Researcher: How can a nanobody grip a patch that mixes acids, bases and exposed rings, where polar groups need partners to replace the water they lose? The target is an archaeal PadR family DNA-binding transcriptional regulator.

The target sequence is: MYDLTKFQRDILYVIAGQDEPHGLAIKDELEEYYENEIHHGRLYPNLDEVVDKGLVEKGKVDRRTNYYTITARGQRELEARREWEDQYVGELLSSTE

The starting nanobody, numbered sequentially, is: EVQLQESGGGLVQAGGSLRLSCAASGSTLSELDTGWYRQAPGKQREVVAVILASGSIHYVDSVKGRFTISRDNAKNTVYLQMNSLKPEDTAVYYCNVEDPDDPKISEWGKGTLVTVSS

Predicted structure:
């Protein structure tokens, strides 16, 4: 996780939460979260970088459409990040529920 | 504050070459994702080439093998070398920077016109 940009980390969370999303589904979710437009020239190069890092796998739905899934390594990175976060905020967030 | 200055546009005959420059101030381009986009009259702005802060480079299929994006960190400048130009490359070319650690931050240059005549 430390070698990812904030944008790439957000991509990873969206893919994990959407169960094999297409690129358009990822784009729409991030645009809703940021309340701002995300250009294809930003999204797809960053998607390819997280694939190249072994955190996401790119598959094909058809000739024109790809889907994305979290790899086993990507899942371990997310788990490690959640454990690190809970170390600091776990009690605070559970008590405000 | 990031400010972008594009230069290098102009009129060129088909088969010719141009080099576009995007000089930045107020920020370090090696820490940003930088891209060249273009917009022809009556069309949507489209990505041409992107160089990520990491150094990863991406092109649209129609320019692969003809265009080269590069970054000169000492000059804080990104270039687009355009070779084998075609009339369909005629457009206003825009430089864009985006902060990979703040996805809401995006800055555009004013654009530079490239006209390719046959």
């Amino acid at each position: 996780m430390y070698d990812l940009t904030k944008f790439q980390r957000d991509i990873l969370y969206v893919i994990a939460g959407q169960d094999e999303p297409h690129g358009l589904a990822i784009k729409d979710e991030l645009e809703e979260y940021y309340e701002n437009e995300i250009h294809h020239g930003r999204l797809y190069p960053n998607l390819d970088e997280v694939v190249d890092k072994g955190l996401v796998e790119k598959g094909k739905v058809d000739r024109r459409t790809n889907y994305y899934t979290i790899t086993a390594r990507g899942q371990r990175e997310l788990e490690a990040r959640r454990e690190w976060e809970d170390q600091y905020v776990g009690e605070l967030l559970s008590s405000t529920e | 504050e990031v400010q972008l200055q594009e230069s290098g546009g102009g009129l060129v005959q088909a088969g010719g070459s141009l080099r576009l420059s995007c000089a930045a101030s107020g920020s370090t381009l090696s820490e940003l994702d930088t891209g060249w986009y273009r917009q022809a009259p009556g069309k949507q702005r489209e990505v041409v080439a992107v160089i990520l802060a990491s150094g990863s480079i991406h092109y649209v299929d129609s320019v692969k093998g003809r265009f080269t994006i590069s970054r000169d960190n000492a000059k804080n400048t990104v270039y687009l070398q355009m070779n084998s130009l075609k009339p369909e490359d005629t457009a206003v070319y825009y430089c864009n920077v985006e902060d990979p650690d703040d996805p809401k931050i995006s800055e555009w240059g004013k654009g530079t016109l490239v006209t390719v005549s046959s």

Modeller: All structures and outcomes here are computed, not measured. The binder's CDR2 lies against target P45 and E49, its framework meets target H39 and G41, and CDR3 reaches across target R42 to F7 and Y34.

Researcher: The first trial changes the binder by L52→N/D101→E. L52 rests against target P45, N46 and E49, while D101 touches target K6 and hydrogen-bonds to its backbone.

Modeller: The pair underperforms badly in silico, with no reliable binding arrangement. A polar amide may suit the proline ring poorly, but either change could be responsible.

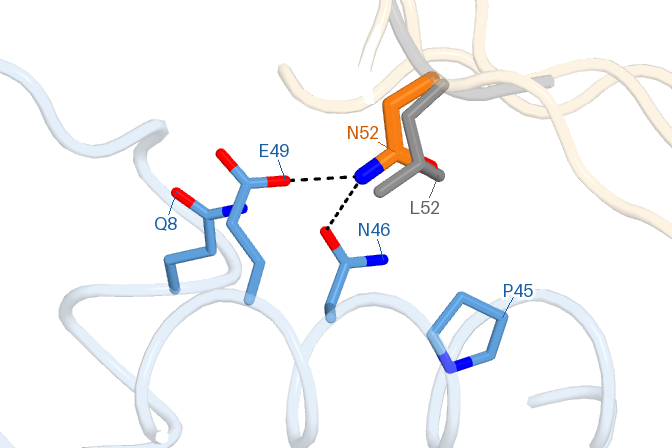
Close-up of L52→N with target Q8, P45, N46 and E49, showing the old side chain in gray, the new in orange and the target in blue. In every panel, a dashed line is a polar contact in that particular model; a bond that most other predictions lack is treated as absent in the text.

Researcher: What about L52→T/E98→Q? Besides that leucine, it replaces CDR3's E98, which forms a salt bridge with target R42.

Modeller: Predicted binding is far weaker, and the model cannot place the binder confidently. Less nonpolar surface and a lost charge are both plausible causes.

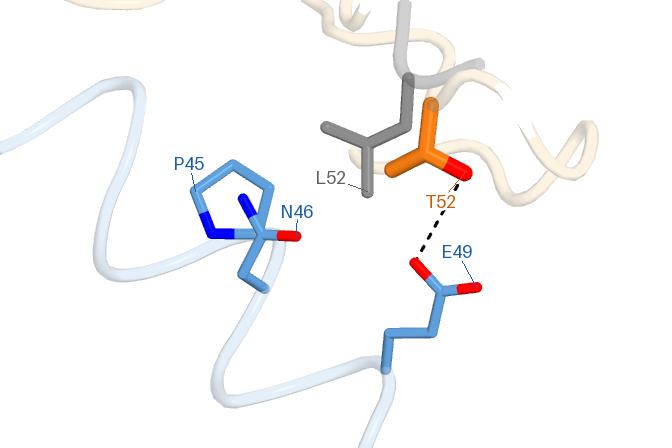
L52→T beside target P45, N46 and E49.

Researcher: V50→I/D101→E? V50 contacts target G41 and P45, and D101 holds the target's K6 backbone.

Modeller: It performs about the same in silico, so the baseline stays. I50 keeps both contacts, and E101 shifts to target T5. Since E101 is tolerated here, N52 becomes the likelier culprit in the first trial.

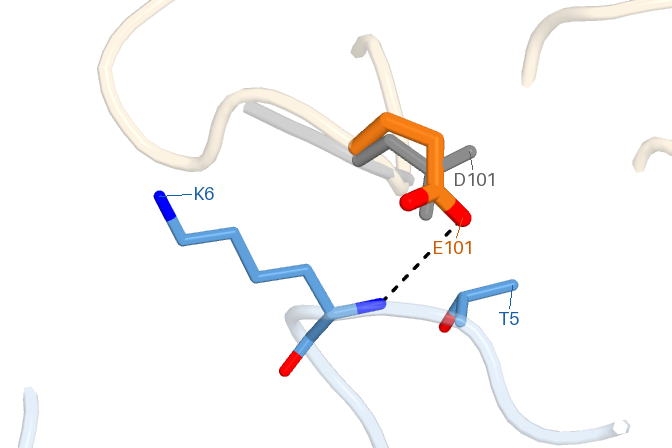
D101→E beside target T5 and K6.

Researcher: And E98→D alone, shortening the acid paired with target R42?

Modeller: That outperforms the baseline in silico and is carried forward. D98 still touches R42 and now hydrogen-bonds to target H39, as do binder Y37 and N96. The shorter side chain probably lets a polar network form around the histidine.

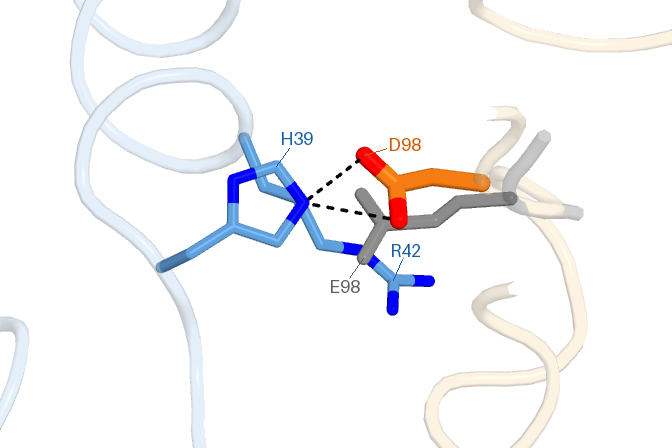
E98→D beside target H39 and R42.

Researcher: Next is S56→I/K104→Q. In CDR2, S56 hydrogen-bonds to target E49; in CDR3, K104 only grazes target Y34 and N36.

Modeller: This is predicted to bind more weakly. Q104 bonds to the target's Y34 backbone and binder H58 reaches target D48, but I56 merely leans on E49. Depriving that carboxylate of a donor may outweigh the gains.

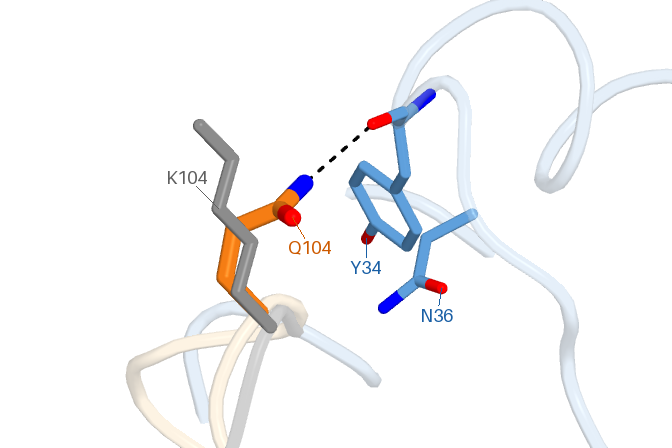
K104→Q beside target Y34 and N36.

Researcher: What if that serine, bonded to target E49, undergoes S56→N?

Modeller: The prediction is essentially unchanged, and serine stays. Asparagine keeps the hydrogen bond, suggesting that either small donor serves.

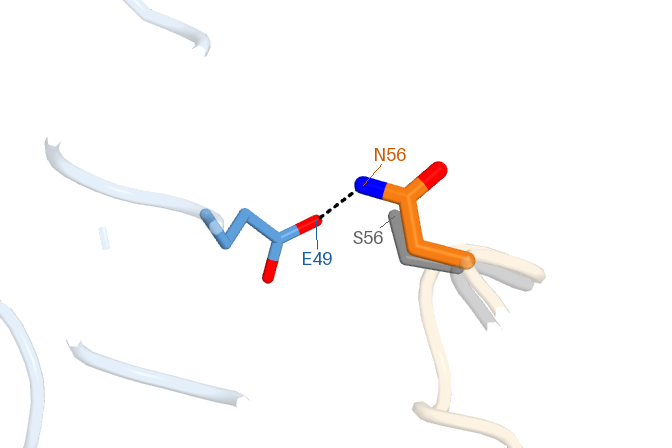
S56→N beside target E49.

Researcher: How about H58→Y/D101→N? CDR2's H58 sits against target P45, and D101 bonds to the target's K6 backbone.

Modeller: Tighter binding is predicted, and both changes enter the baseline. The contacts stay the same, so they don't explain it. Tyrosine may cover proline better, or a neutral amide may suit the backbone, but the credit can't be divided.

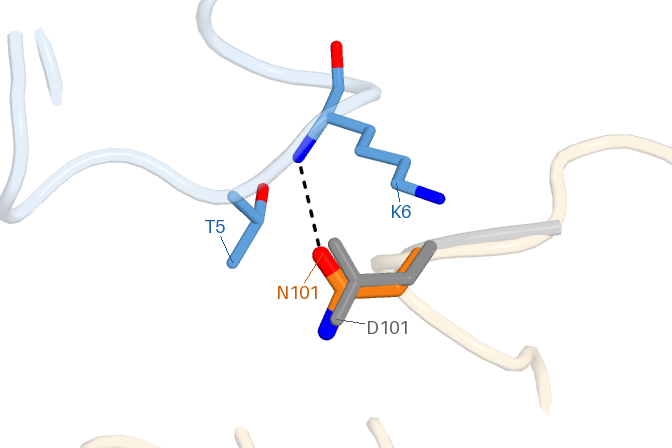
D101→N beside target T5 and K6.

Researcher: Then D99→K, where the binder's backbone hydrogen-bonds to target R42?

Modeller: It underperforms in silico. That bond survives and CDR3 adds contacts with target T5, K6 and N36, but binder N96 loses target H39. A positive charge may be unwelcome so near the arginine.

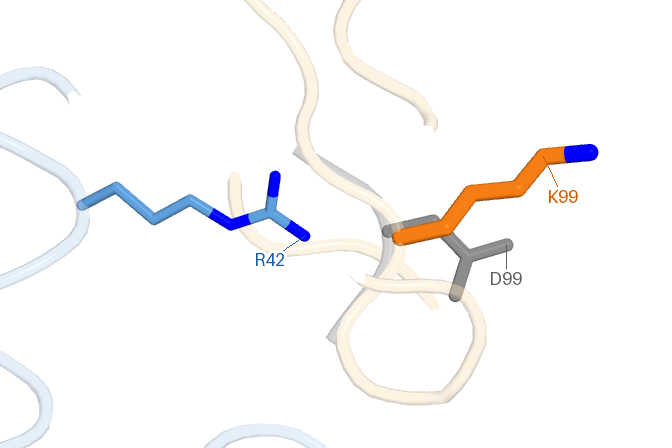
D99→K beside target R42.

Researcher: Consider D33→E/Y58→F. CDR1's D33 hydrogen-bonds to target N46, and Y58 lies on target P45.

Modeller: The pair is expected to bind more weakly. Both contacts persist, yet binder S56, N96 and D99 lose their bonds to target E49, H39 and R42, respectively. The longer acid or the missing hydroxyl may shift the fit.

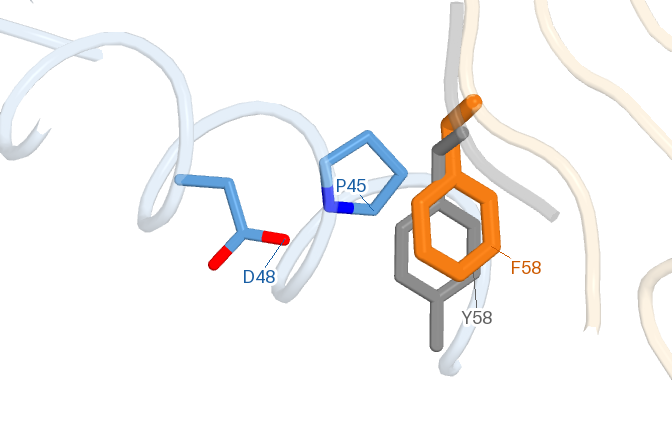
Y58→F beside target P45 and D48.

Researcher: Y58→I/N101→R? The tyrosine covers target P45, and the asparagine bonds to the target's K6 backbone.

Modeller: In silico, it underperforms by a wide margin. I58 still meets P45, but R101 hardly reaches K6. Binder L52 also loses target N46, and binder D102 its backbone bond to target R42. Arginine beside lysine could be repulsive, and losing the ring may add to the cost.

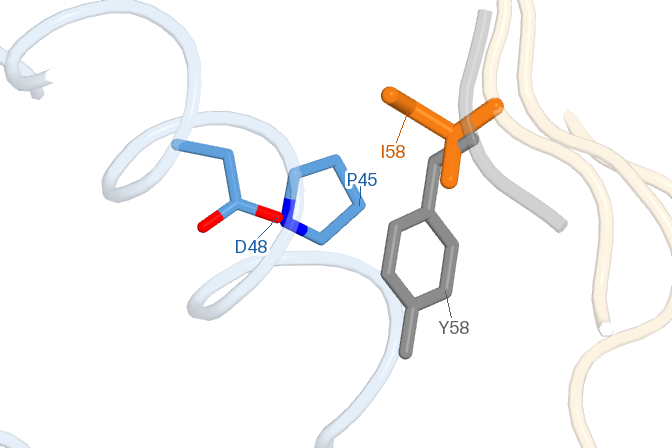
Y58→I beside target P45 and D48.

Researcher: What does Y58→H/D98→E do? Y58 touches target P45, while D98 bonds to target H39 and, in this baseline, forms a salt bridge with target R42.

Modeller: Restoring those starting residues weakens predicted binding. The proline contact and salt bridge remain, but binder positions 37, 96 and 98 all lose their bonds to H39, and D102 its bond to R42. That fits the earlier advantage of aspartate, though H58 may contribute.

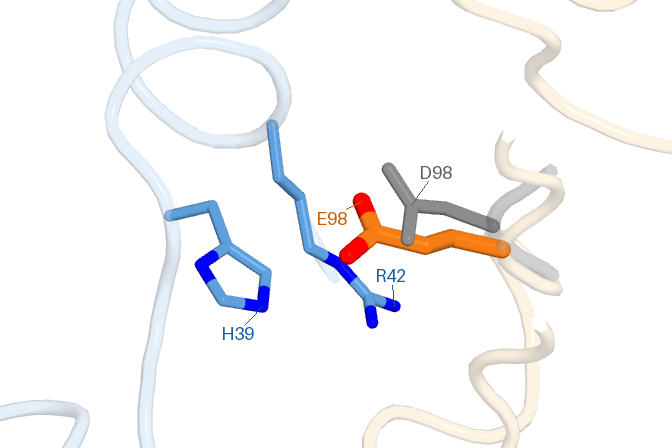
D98→E beside target H39 and R42.

Researcher: Now D99→E/P100→W. D99's backbone bonds to target R42; P100 touches target T5 and makes a backbone-to-backbone hydrogen bond with target F7.

Modeller: This underperforms severely in silico, yielding no dependable complex. Swapping a compact, rigid proline for tryptophan could distort CDR3, although E99 isn't cleared.

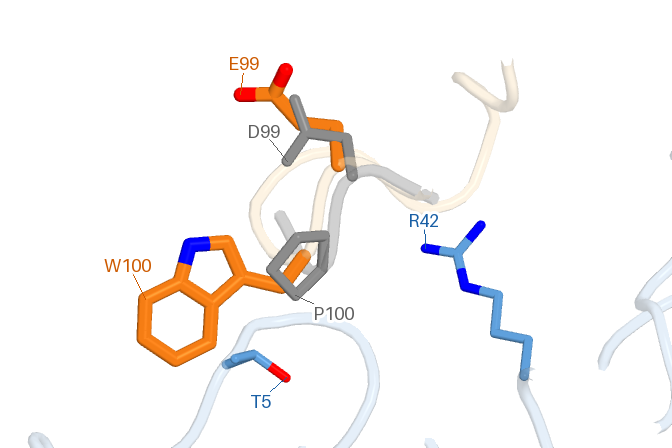
P100→W and D99→E beside target T5 and R42.

Researcher: And L52→W/S106→G? L52 nestles among target P45, N46 and E49, while CDR3's S106 just brushes target H39.

Modeller: Binding is predicted to be much weaker, with no trustworthy placement. Tryptophan may be too bulky there, or glycine may loosen the loop.

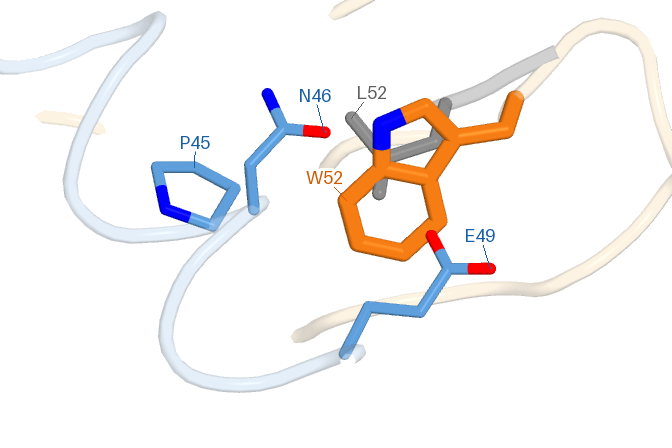
L52→W beside target P45, N46 and E49.

Researcher: What about S56→N/P100→A, where serine bonds to target E49 and proline meets target T5 and F7?

Modeller: It underperforms the baseline in silico. Both new residues keep those contacts, but binder L52 loses target N46 and binder D102 loses target R42. N56 alone was neutral earlier, so alanine is the likelier cause, perhaps through lost rigidity.

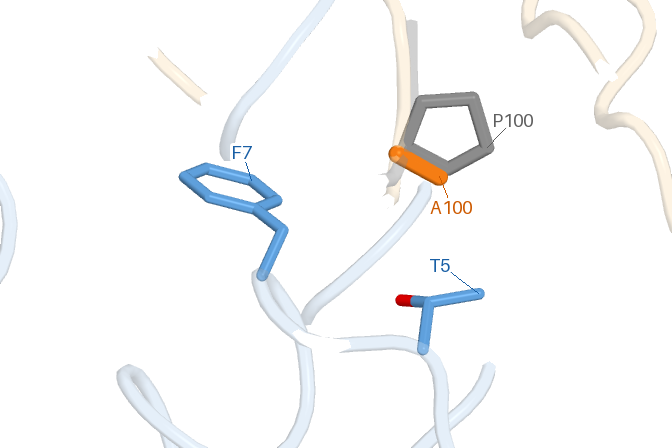
P100→A beside target T5 and F7.

Researcher: N101→S/I105→V? N101 bonds to the target's K6 backbone, and I105, also in CDR3, uses its own backbone to bond to target R42.

Modeller: The model predicts weaker binding. Both hydrogen bonds disappear, leaving only glancing contact. Serine may be too short to reach, and valine may reposition the loop.

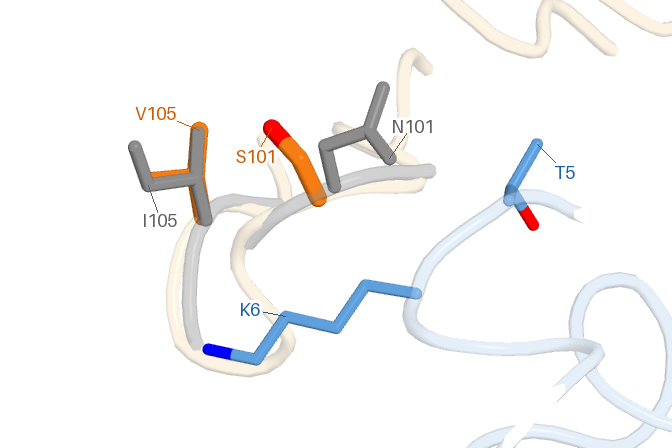
N101→S and I105→V, with target T5 and K6 drawn.

Researcher: What of D98→I, at the acid engaging target H39 and R42?

Modeller: Isoleucine underperforms in silico. It touches R42 but offers neither the salt bridge nor the H39 bond. Binder Y37 also loses H39, and binder D33 loses target N46. New contacts with target Y44 and T5 apparently cannot replace that polar network.

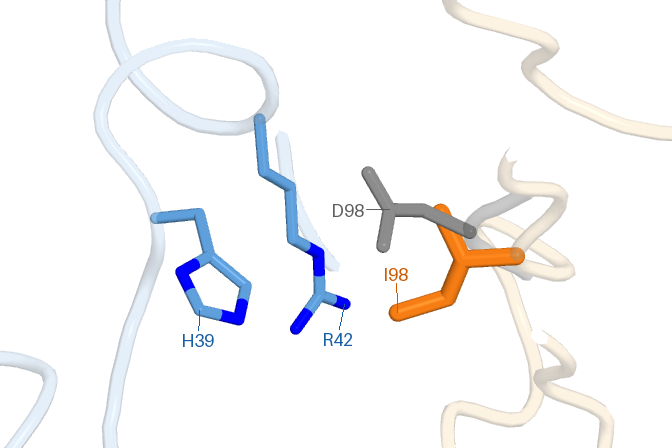
D98→I beside target H39 and R42.

Researcher: How does L32→Y/I105→Y fare? CDR1's L32 has no consistent target contact, and I105's backbone bonds to target R42.

Modeller: It is predicted to bind more tightly and becomes the baseline. Y32 still lacks a steady contact, and Y105 keeps the backbone bond. Elsewhere, binder Y37 bonds to the target's G41 backbone, binder Y58 reaches target Y44, and binder P103's backbone bonds to target N36, while the N96 and D102 bonds are lost. The benefit may be indirect, through loop positioning, and belongs to the pair.

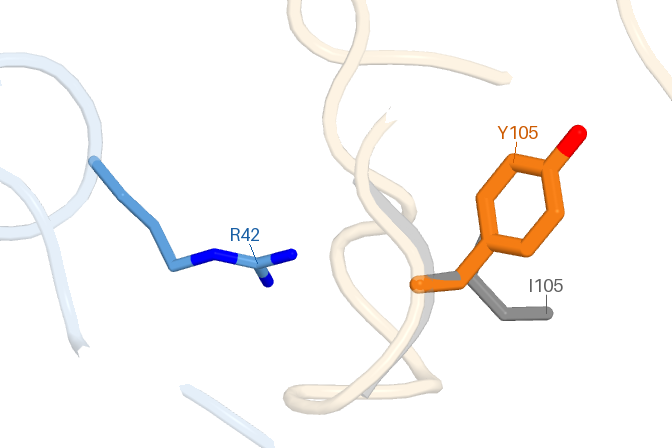
I105→Y beside target R42.

Researcher: And K104→R? That lysine now bonds to the target's Y34 backbone and touches target N36.

Modeller: The two perform comparably in silico, so lysine stays. Arginine makes the same contacts, suggesting that either long, basic side chain fits.

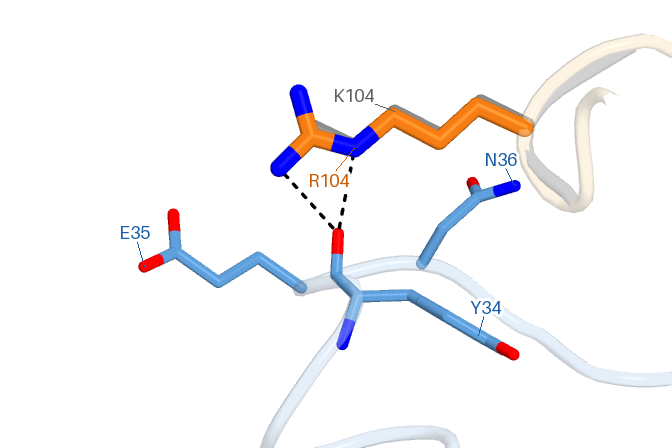
K104→R beside target Y34, E35 and N36.

Researcher: Which design is best overall?

Modeller: The one carrying L32→Y/H58→Y/E98→D/D101→N/I105→Y. It far outperforms the start in silico, with a confidently predicted interface.

Its sequence is: EVQLQESGGGLVQAGGSLRLSCAASGSTLSEYDTGWYRQAPGKQREVVAVILASGSIYYVDSVKGRFTISRDNAKNTVYLQMNSLKPEDTAVYYCNVDDPNDPKYSEWGKGTLVTVSS

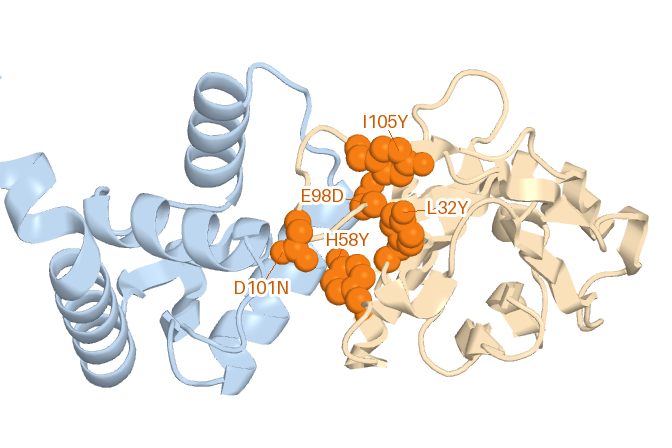
The final complex, with the target pale blue, the binder pale orange and side chains differing from the start as orange spheres.

Researcher: So what does this target want from a binder?

Modeller: The predictions favor a short acid at binder position 98, engaging target H39 and R42, with framework Y37 and W108 also against the histidine. Around target P45 they favor medium nonpolar residues at binder positions 50 and 52 and tyrosine at 58. Target E49 suits small donors at binder 54 and 56, and target N46 pairs with binder D33.

In CDR3, they favor proline at 100 and asparagine at 101 along the target's K6 and F7 backbone, and lysine or arginine at 104 near target Y34. Tyrosines at binder 32 and 105 are favored together.

They argue against a longer or nonpolar residue at 98 and against lysine at 99. Less certainly, since these changes came in pairs, avoid polar or bulky replacements for L52, a nonpolar residue at 56, replacing P100, and arginine or serine at 101.